# Reading an antibody interface with a SirA family protein

The starting design is an antibody Fv whose loops sit across the strands and adjoining turns of a SirA family protein from Alphaproteobacteria. All structures and binding effects here are computed, not measured, and may be mistaken.

Target: MAPDEEQFLDATSLKCPLPVLKAKKTLKMMQEGKTLRVISTDPGSVRDFTHFCETTGNKLIEAVEGDGIFTFRICKGVGV

Starting design: VH: QVQLQQPGAELVKPGTSMKLSCKASGYDFTNYPRHWVKQRPGQGLEWIGMIIFIVGKAKYNENFKSKATLTVDKSSSTAYMQFSSLTSEDSAVYYCVRLVGPLLHSPKYKYYWGQGTTLTVSS VL: DIVLTQSPASLAVSLGQRATISCRASESVYFGGYDRLHWYQQKPGQPPKLLIFRASTLLSGIPVRFSGSGSRTDFTLTINPVEADDVATYYCHQARPFTSTFGSGTKLEIK

The predicted pose of the binder on its target:
């Protein structure tokens, strides 16, 4: 059923701070409790997404890496 | 747990094209790349390319760009490698691979290799 | 593309002794805080098995007699002491975003 599909952002061509800025823009349009997947190849995005989620109340529910390809799953926070 | 399922063997004629499949079962992380690796009998490992499952974005070893096309089917959690115009040089074992290293505080996967498909191109 | 040059191509070692396998990269494999050079063991009829991740990290379940060292372009896999179960071919492997290369392999045998 399509209503539970995650939103997706391909940030693999972007450098810090663009991945977080684009993710922030996408999350702004999302309903709370929905998730966004972000794929990045900029190592700086690890710290950026960690900090972004800690300071904005969005929840970083998954962060993994495979051979320099970073994947983040972010849940839109309540009242954010 | 994650498994990568490949057919054990395929026998085909030269000059044809065909698709090798790599089906993920168990739990599937749609954003992890699927790599393809060739190994001829008694030879080393050759990286063919990779595809990012959720985007369908593929990158190739230059030596394989004219030989192989990588695709995915999201509905079946299956990655495919399609050959153009097979020759006896394509006879090999073909592995699909998912390489995942630890990051942050929650490393969930290490690596998964399929058991390989032995492709024989008979002439 | 990054070329990985392994040496030696084959190696015969007495049980209980040290085996040393070298891998040299044509350019640095350092990316995002890590040297992205991995070591695999492959026995006949089996897919490769990952031993060492990111130059020196030993995977869970791999005996401590396997170790990896080196950085940037020069890497070493050490097996000490060598046991009969270690007869296999060993590959180094680099993987960075959108690229991957394997070394040509080193066949380890027991004298």
């Amino acid at each position: 059923m399509a209503p539970d599909e995650e939103q997706f952002l391909d940030a693999t061509s972007l450098k810090c701070p663009l991945p977080v800025l684009k993710a922030k823009k996408t999350l702004k349009m999302m309903q709370e409790g929905k998730t966004l997947r972000v794929i990045s190849t900029d190592p700086g995005s690890v710290r950026d997404f960690t900090h972004f989620c800690e300071t904005t109340g969005n929840k970083l529910i998954e962060a993994v890496e495979g051979d320099g390809i970073f994947t983040f799953r972010i849940c839109k926070g309540v009242g954010v | 747990q994650v498994q990568l399922q490949q057919p054990g063997a395929e026998l085909v004629k030269p000059g044809t094209s065909m698709k090798l499949s790599c089906k993920a079962s168990g739990y599937d992380f749609t954003n992890y790349p699927r790599h393809w690796v060739k190994q001829r009998p008694g030879q080393g490992l050759e990286w063919i390319g990779m595809i990012i499952f959720i985007v369908g974005k593929a990158k190739y070893n230059e030596n394989f760009k004219s030989k192989a096309t990588l695709t995915v089917d999201k509905s079946s959690s299956t990655a495919y490698m399609q050959f153009s115009s097979l020759t006896s040089e394509d006879s090999a074992v073909y592995y699909c691979v998912r390489l995942v290293g630890p990051l942050l505080h929650s490393p969930k996967y290490k690596y998964y290799w399929g058991q390989g498909t032995t492709l024989t191109v008979s002439s | 593309d990054i070329v990985l040059t392994q040496s030696p191509a084959s190696l015969a070692v007495s049980l209980g002794q040290r085996a040393t396998i070298s891998c040299r990269a044509s350019e640095s494999v350092y990316f995002g805080g890590y040297d992205r050079l991995h070591w695999y063991q492959q026995k006949p009829g089996q897919p490769p098995k990952l031993l060492i991740f990111r130059a020196s990290t030993l995977l869970s379940g791999i005996p401590v007699r396997f170790s990896g060292s080196g950085s940037r372009t020069d890497f070493t896999l050490t097996i000490n002491p060598v046991e009969a179960d270690d007869v296999a071919t060993y590959y180094c492997h680099q993987a960075r975003p959108f690229t991957s290369t394997f070394g040509s392999g080193t066949k380890l045998e027991i004298k």

Numbering is sequential along each chain. Heavy-chain Gly101 pairs its backbone with target Glu65, which also forms salt bridges with light-chain Arg36 and Arg54. Heavy-chain Leu103 and Leu104 cover target Val46 and Ala63. Each candidate is compared with the reference, the best design so far.

## Light-chain Ala95 to Pro

Problem: What does proline do here in CDR-L3?

Solution: Predicted affinity falls. Proline still touches target Asp67, but heavy-chain Leu103 loses target Glu65 and Phe70, suggesting that the rigid ring shifts the fit.

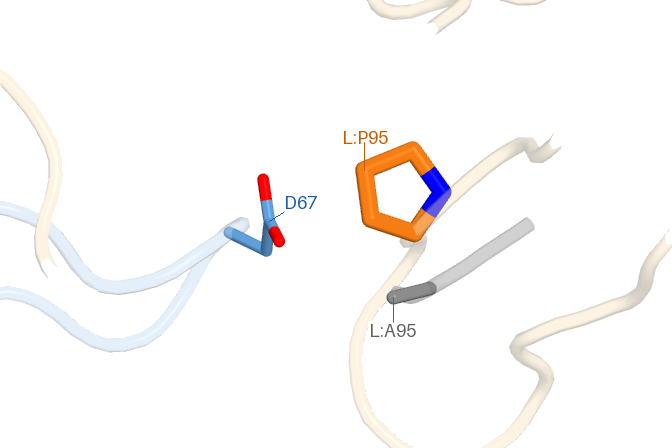
Light-chain Ala95 to Pro, with the old side chain gray, the new orange and target Asp67 blue. The close-ups each come from a single predicted structure, whose polar contacts are dashed; only those that persist from model to model count as bonds in the text.

## Heavy-chain Leu104 to Tyr; light-chain His38 to Met, Arg96 to Tyr

Problem: How do these CDR-H3, CDR-L1 and CDR-L3 substitutions fare?

Solution: The candidate underperforms in silico. Heavy-chain Tyr104 keeps target Val46 but loses Ala63, perhaps fitting less snugly than leucine. Both light-chain positions still only graze target Asp67.

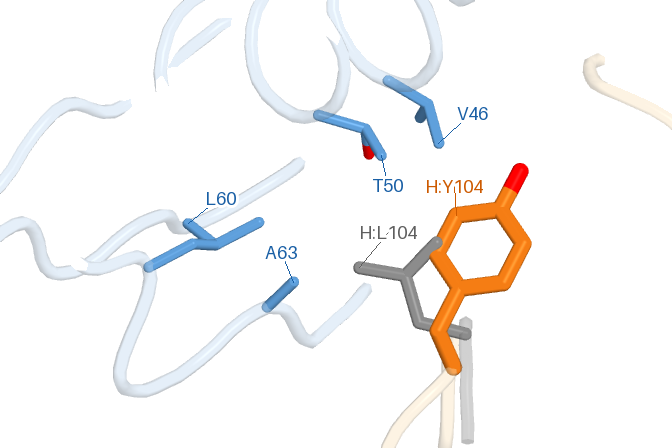
Heavy-chain Leu104 to Tyr, near target Val46 and Ala63.

## Heavy-chain Leu99 to Asn

Problem: Does an amide suit this CDR-H3 position?

Solution: Predicted affinity rises, and this becomes the reference. Leucine hardly reached target Gly66 and Asp67, whereas asparagine hydrogen-bonds to Asp67, as heavy-chain Tyr109 and Tyr111 now do. That carboxylate probably prefers polar neighbours.

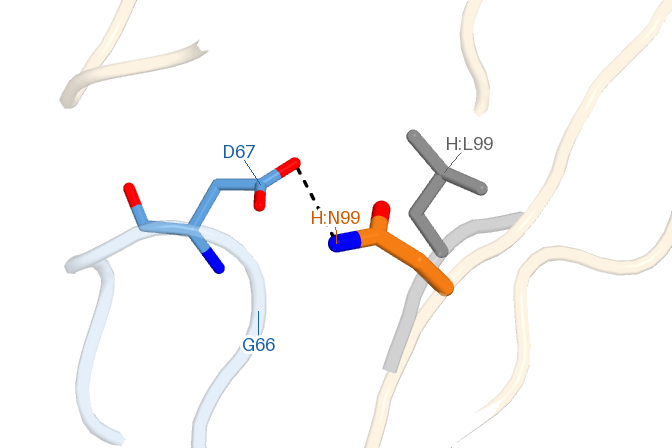
Heavy-chain Leu99 to Asn, beside target Gly66 and Asp67.

## Light-chain Pro97 to Gln

Problem: What if CDR-L3 trades proline for glutamine?

Solution: The modelled interaction gets weaker. Proline rested against target Thr41 and Gly68; glutamine hydrogen-bonds to both backbones, while light-chain Phe98 loses target Thr12. The new bonds may not repay the cost of displacing water.

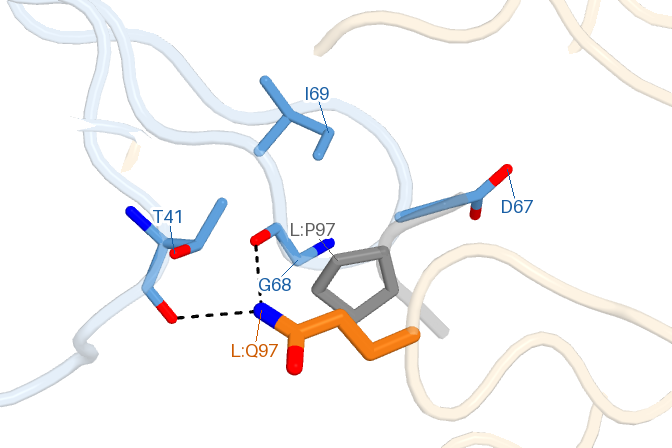
Light-chain Pro97 to Gln, with target Thr41 and Gly68.

## Heavy-chain Tyr32 to Val, Phe53 to Thr, Val100 to Glu

Problem: What follows from changing every heavy-chain CDR?

Solution: The combination is predicted to be beneficial and is kept. Heavy-chain residue 32 leaves target Glu62 and Val64 for Gly66, residue 53 remains out of contact, and residue 100 stays against Val64. A new salt bridge between heavy-chain Asp28 and target Arg37 may contribute, but no single substitution can be credited.

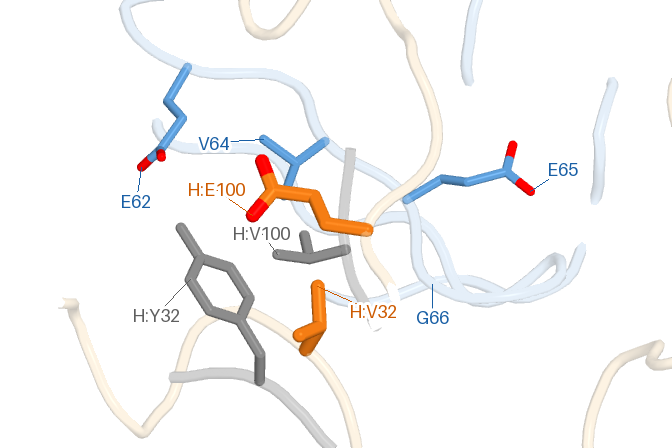
Heavy-chain Tyr32 to Val and Val100 to Glu, near target Glu62, Val64 and Gly66.

## Heavy-chain Thr30 to Trp, Glu100 to His, His105 to Ile

Problem: How do CDR-H1 and CDR-H3 take less polar residues?

Solution: The set is predicted to be harmful. Tryptophan forfeits hydrogen bonds to target Arg37, and isoleucine those to the Leu60 and Ala63 backbones, plausibly explaining the decline. Heavy-chain residue 100 retains target Val64.

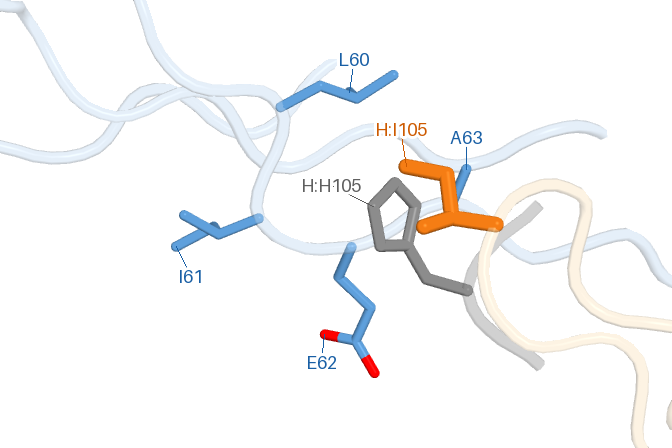
Heavy-chain His105 to Ile, along target Leu60 through Ala63.

## Heavy-chain Ser106 to Pro; light-chain Thr99 to Gln

Problem: What comes of altering both CDR3 loops?

Solution: The pair is predicted to be neutral, so the reference stays. Proline drops serine's contact with target Val64, and light-chain residue 99 remains unengaged. A new backbone bond from heavy-chain Leu103 to target Ala63 may offset one lost by heavy-chain His105.

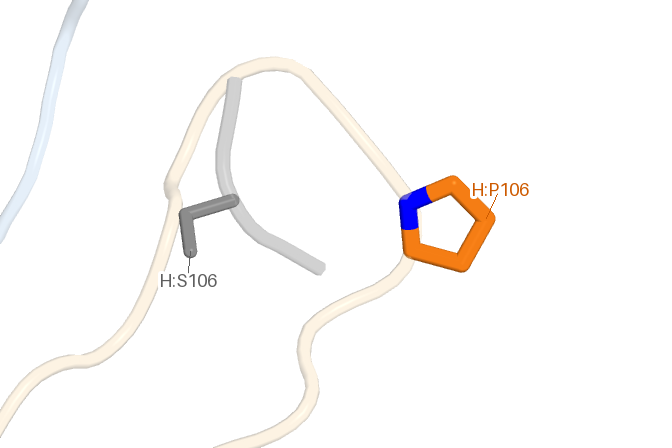
Heavy-chain Ser106 to Pro, with the old binder overlaid on the new pose.

## Heavy-chain Lys57 to Tyr

Problem: Can an aromatic replace this CDR-H2 charge?

Solution: Predicted affinity falls. Lysine formed a salt bridge with target Asp10 and a hydrogen bond with Thr12; tyrosine merely brushes Asp10. The positive charge probably matters.

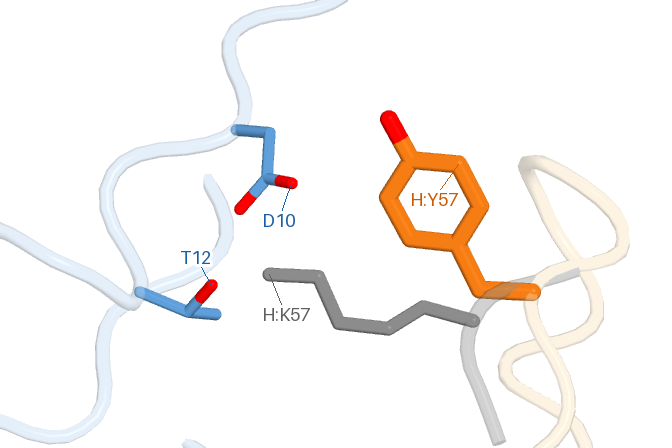
Heavy-chain Lys57 to Tyr, facing target Asp10 and Thr12.

## Heavy-chain Thr30 to Leu, Glu100 to Phe; light-chain Pro97 to Gly

Problem: What about greasier heavy-chain loops and a more flexible CDR-L3?

Solution: Together they are predicted to be deleterious. Leucine loses threonine's bonds to target Arg37, phenylalanine keeps Val64, and glycine gives up packing against Thr41 and Gly68. Their effects cannot be separated.

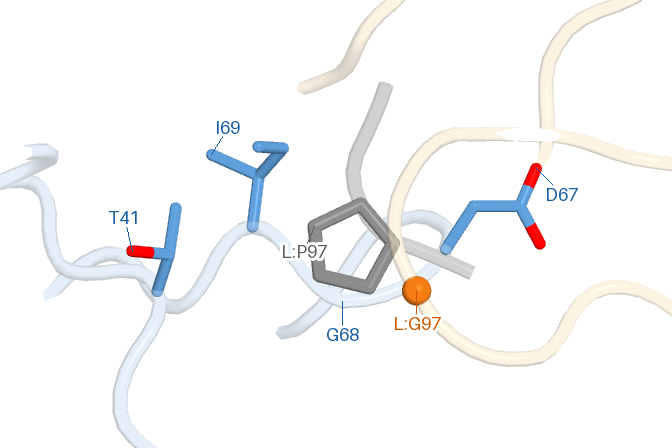
Light-chain Pro97 to Gly, near target Thr41 and Gly68.

## Heavy-chain Val55 to Thr, Gly101 to Val; light-chain Ala95 to Ser

Problem: How do hydroxyls in CDR-H2 and CDR-L3 combine with branching in CDR-H3?

Solution: This candidate outperforms the reference in silico and replaces it. The positions keep their respective target partners, Phe8, Glu65 and Asp67, so direct contacts explain little. A new hydrogen bond from heavy-chain His35 to target Asp67 may help.

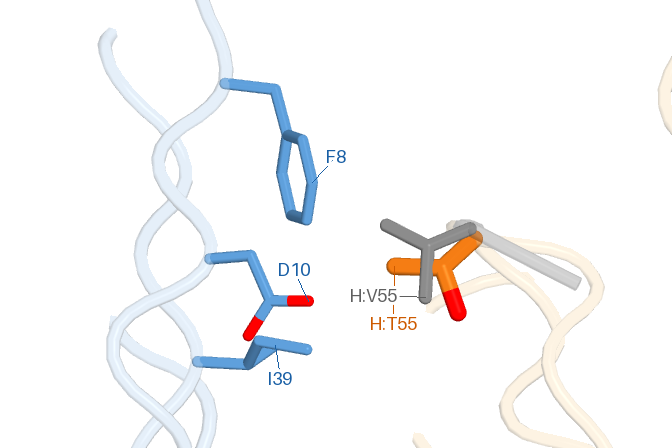
Heavy-chain Val55 to Thr, beside target Phe8, Asp10 and Ile39.

## Heavy-chain Val32 to Arg, Leu103 to Gly, Leu104 to Phe

Problem: What if CDR-H1 gains charge while CDR-H3 redistributes bulk?

Solution: Predicted affinity falls sharply. Glycine keeps the backbone bond to target Ala63 but sheds leucine's packing on Val46, Ala63 through Glu65, and Phe70. Phenylalanine takes over that patch, abandoning target Leu60 and Glu62, while arginine swaps Gly66 for Val64 and a Glu62 salt bridge. One ring seemingly cannot replace both leucines.

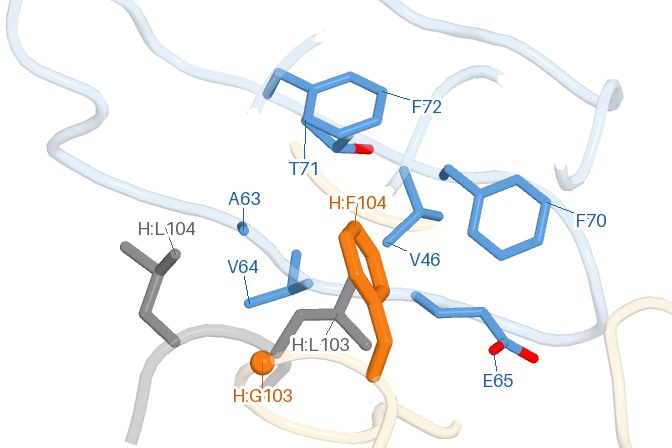
Heavy-chain Leu103 to Gly and Leu104 to Phe near target Val46 and Phe70, with the old binder overlaid on the new pose.

## Heavy-chain Pro33 to Leu; light-chain Phe31 to Met

Problem: Can flexible side chains replace rings in both CDR1 loops?

Solution: The modelled interaction weakens. Leucine retains target Gly66 and Ile69, and methionine Pro43 and Gly68. However, heavy-chain Thr30 and Asn31 lose hydrogen bonds to target Arg37 and Glu62, suggesting that proline organizes CDR-H1.

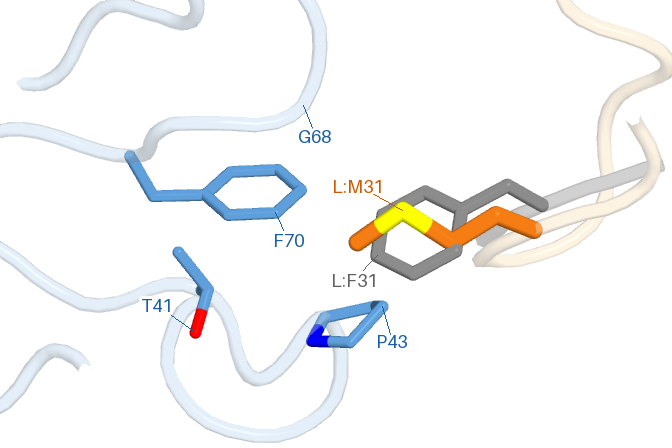
Light-chain Phe31 to Met, near target Pro43 and Gly68.

## Heavy-chain Val101 to Phe; light-chain Pro97 to Trp

Problem: How do aromatics fare in these CDR3 positions?

Solution: They are predicted to be harmless but bring no gain, so the reference stands. Phenylalanine preserves the bond to target Glu65, which uses only backbone atoms. Tryptophan loses target Gly68 without evident net cost.

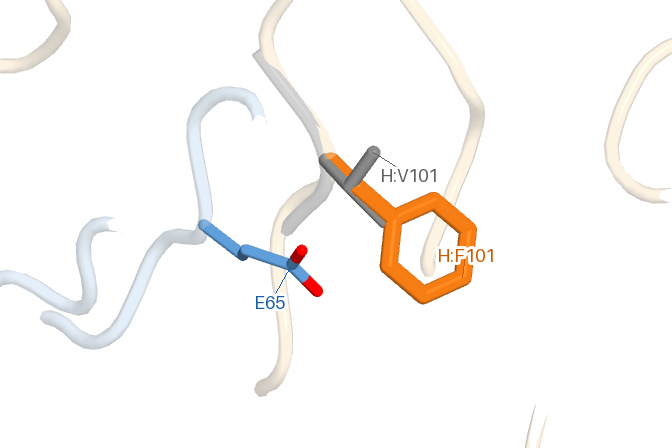
Heavy-chain Val101 to Phe, beside target Glu65.

## Heavy-chain Pro33 to Leu; light-chain Ser95 to Asn, Phe98 to Leu

Problem: What happens when this CDR-H1 leucine accompanies CDR-L3 substitutions?

Solution: In silico, the candidate underperforms. Heavy-chain Leu33 adds packing and light-chain Asn95 a hydrogen bond to target Asp67, but light-chain residue 98 releases target Thr41 and Ile69. The same CDR-H1 hydrogen bonds vanish again, consistent with a structural role for proline.

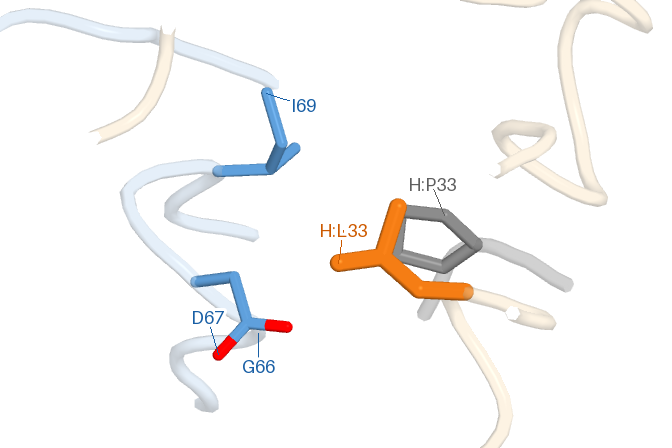
Heavy-chain Pro33 to Leu, with target Gly66, Asp67 and Ile69.

## Heavy-chain Asn31 to Arg, Glu100 to Trp; light-chain Phe31 to Thr

Problem: What do larger CDR-H1 and CDR-H3 residues do alongside a smaller CDR-L1 residue?

Solution: Predicted affinity drops. Arginine turns a hydrogen bond with target Glu62 into a salt bridge, and tryptophan removes a nearby like charge. Threonine, however, loses target Pro43 and Gly68, which may outweigh the better charge pairing.

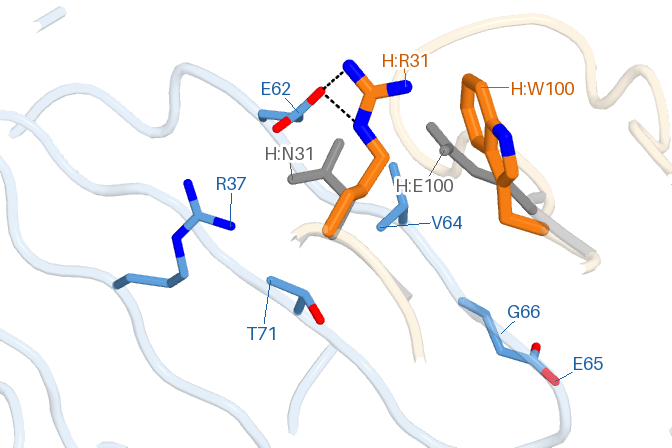
Heavy-chain Asn31 to Arg and Glu100 to Trp, near target Glu62 and Val64.

## Heavy-chain Thr30 to Leu, Pro102 to Thr

Problem: How does this CDR-H1 leucine fare with a CDR-H3 threonine?

Solution: The modelled interaction gets stronger, and both are kept. Leucine packs against target Arg37 instead of hydrogen-bonding, while heavy-chain Asn31 regains its bond to that arginine, perhaps compensating. Heavy-chain residue 102 still only skims target Ala63 and Val64. Leucine also appeared in an underperforming candidate, so credit belongs to the pair.

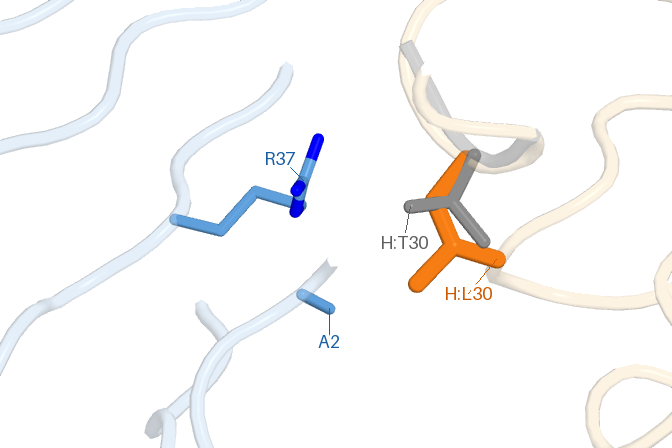
Heavy-chain Thr30 to Leu, near target Ala2 and Arg37.

## What this target wants

This last candidate is the best overall, with predicted affinity far above the start.

Final design: VH: QVQLQQPGAELVKPGTSMKLSCKASGYDFLNVPRHWVKQRPGQGLEWIGMIITITGKAKYNENFKSKATLTVDKSSSTAYMQFSSLTSEDSAVYYCVRNEVTLLHSPKYKYYWGQGTTLTVSS VL: DIVLTQSPASLAVSLGQRATISCRASESVYFGGYDRLHWYQQKPGQPPKLLIFRASTLLSGIPVRFSGSGSRTDFTLTINPVEADDVATYYCHQSRPFTSTFGSGTKLEIK

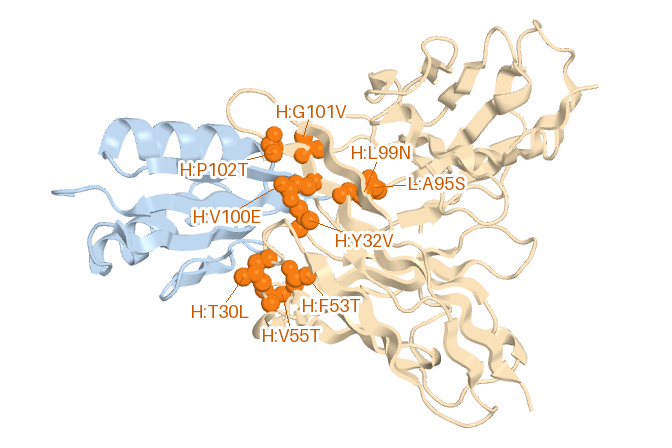
The final complex, with the target pale blue, the binder pale orange and substituted side chains as orange spheres.

Along the target strand from Ala63 through Glu65, the predictions favor backbone pairing by heavy-chain residues 101 and 103, with hydrophobic cover from leucines at 103 and 104. They favor positive partners for target acids: heavy-chain Lys57 for Asp10, and light-chain Arg36 and Arg54 for Glu65, though those arginines were never varied.

Around target Asp67, they favor hydrogen-bond donors: heavy-chain Asn99 helps when introduced, and heavy-chain His35 and light-chain Ser95 supply the final bonds. Aromatic light-chain Phe31 and Phe98 appear to suit the neighbouring target loops, while heavy-chain Pro33 seems to position CDR-H1 against target Arg37 and Glu62.

The predictions discourage proline at light-chain 95, removing the heavy-chain 57 charge, and sacrificing established packing for an extra polar bond.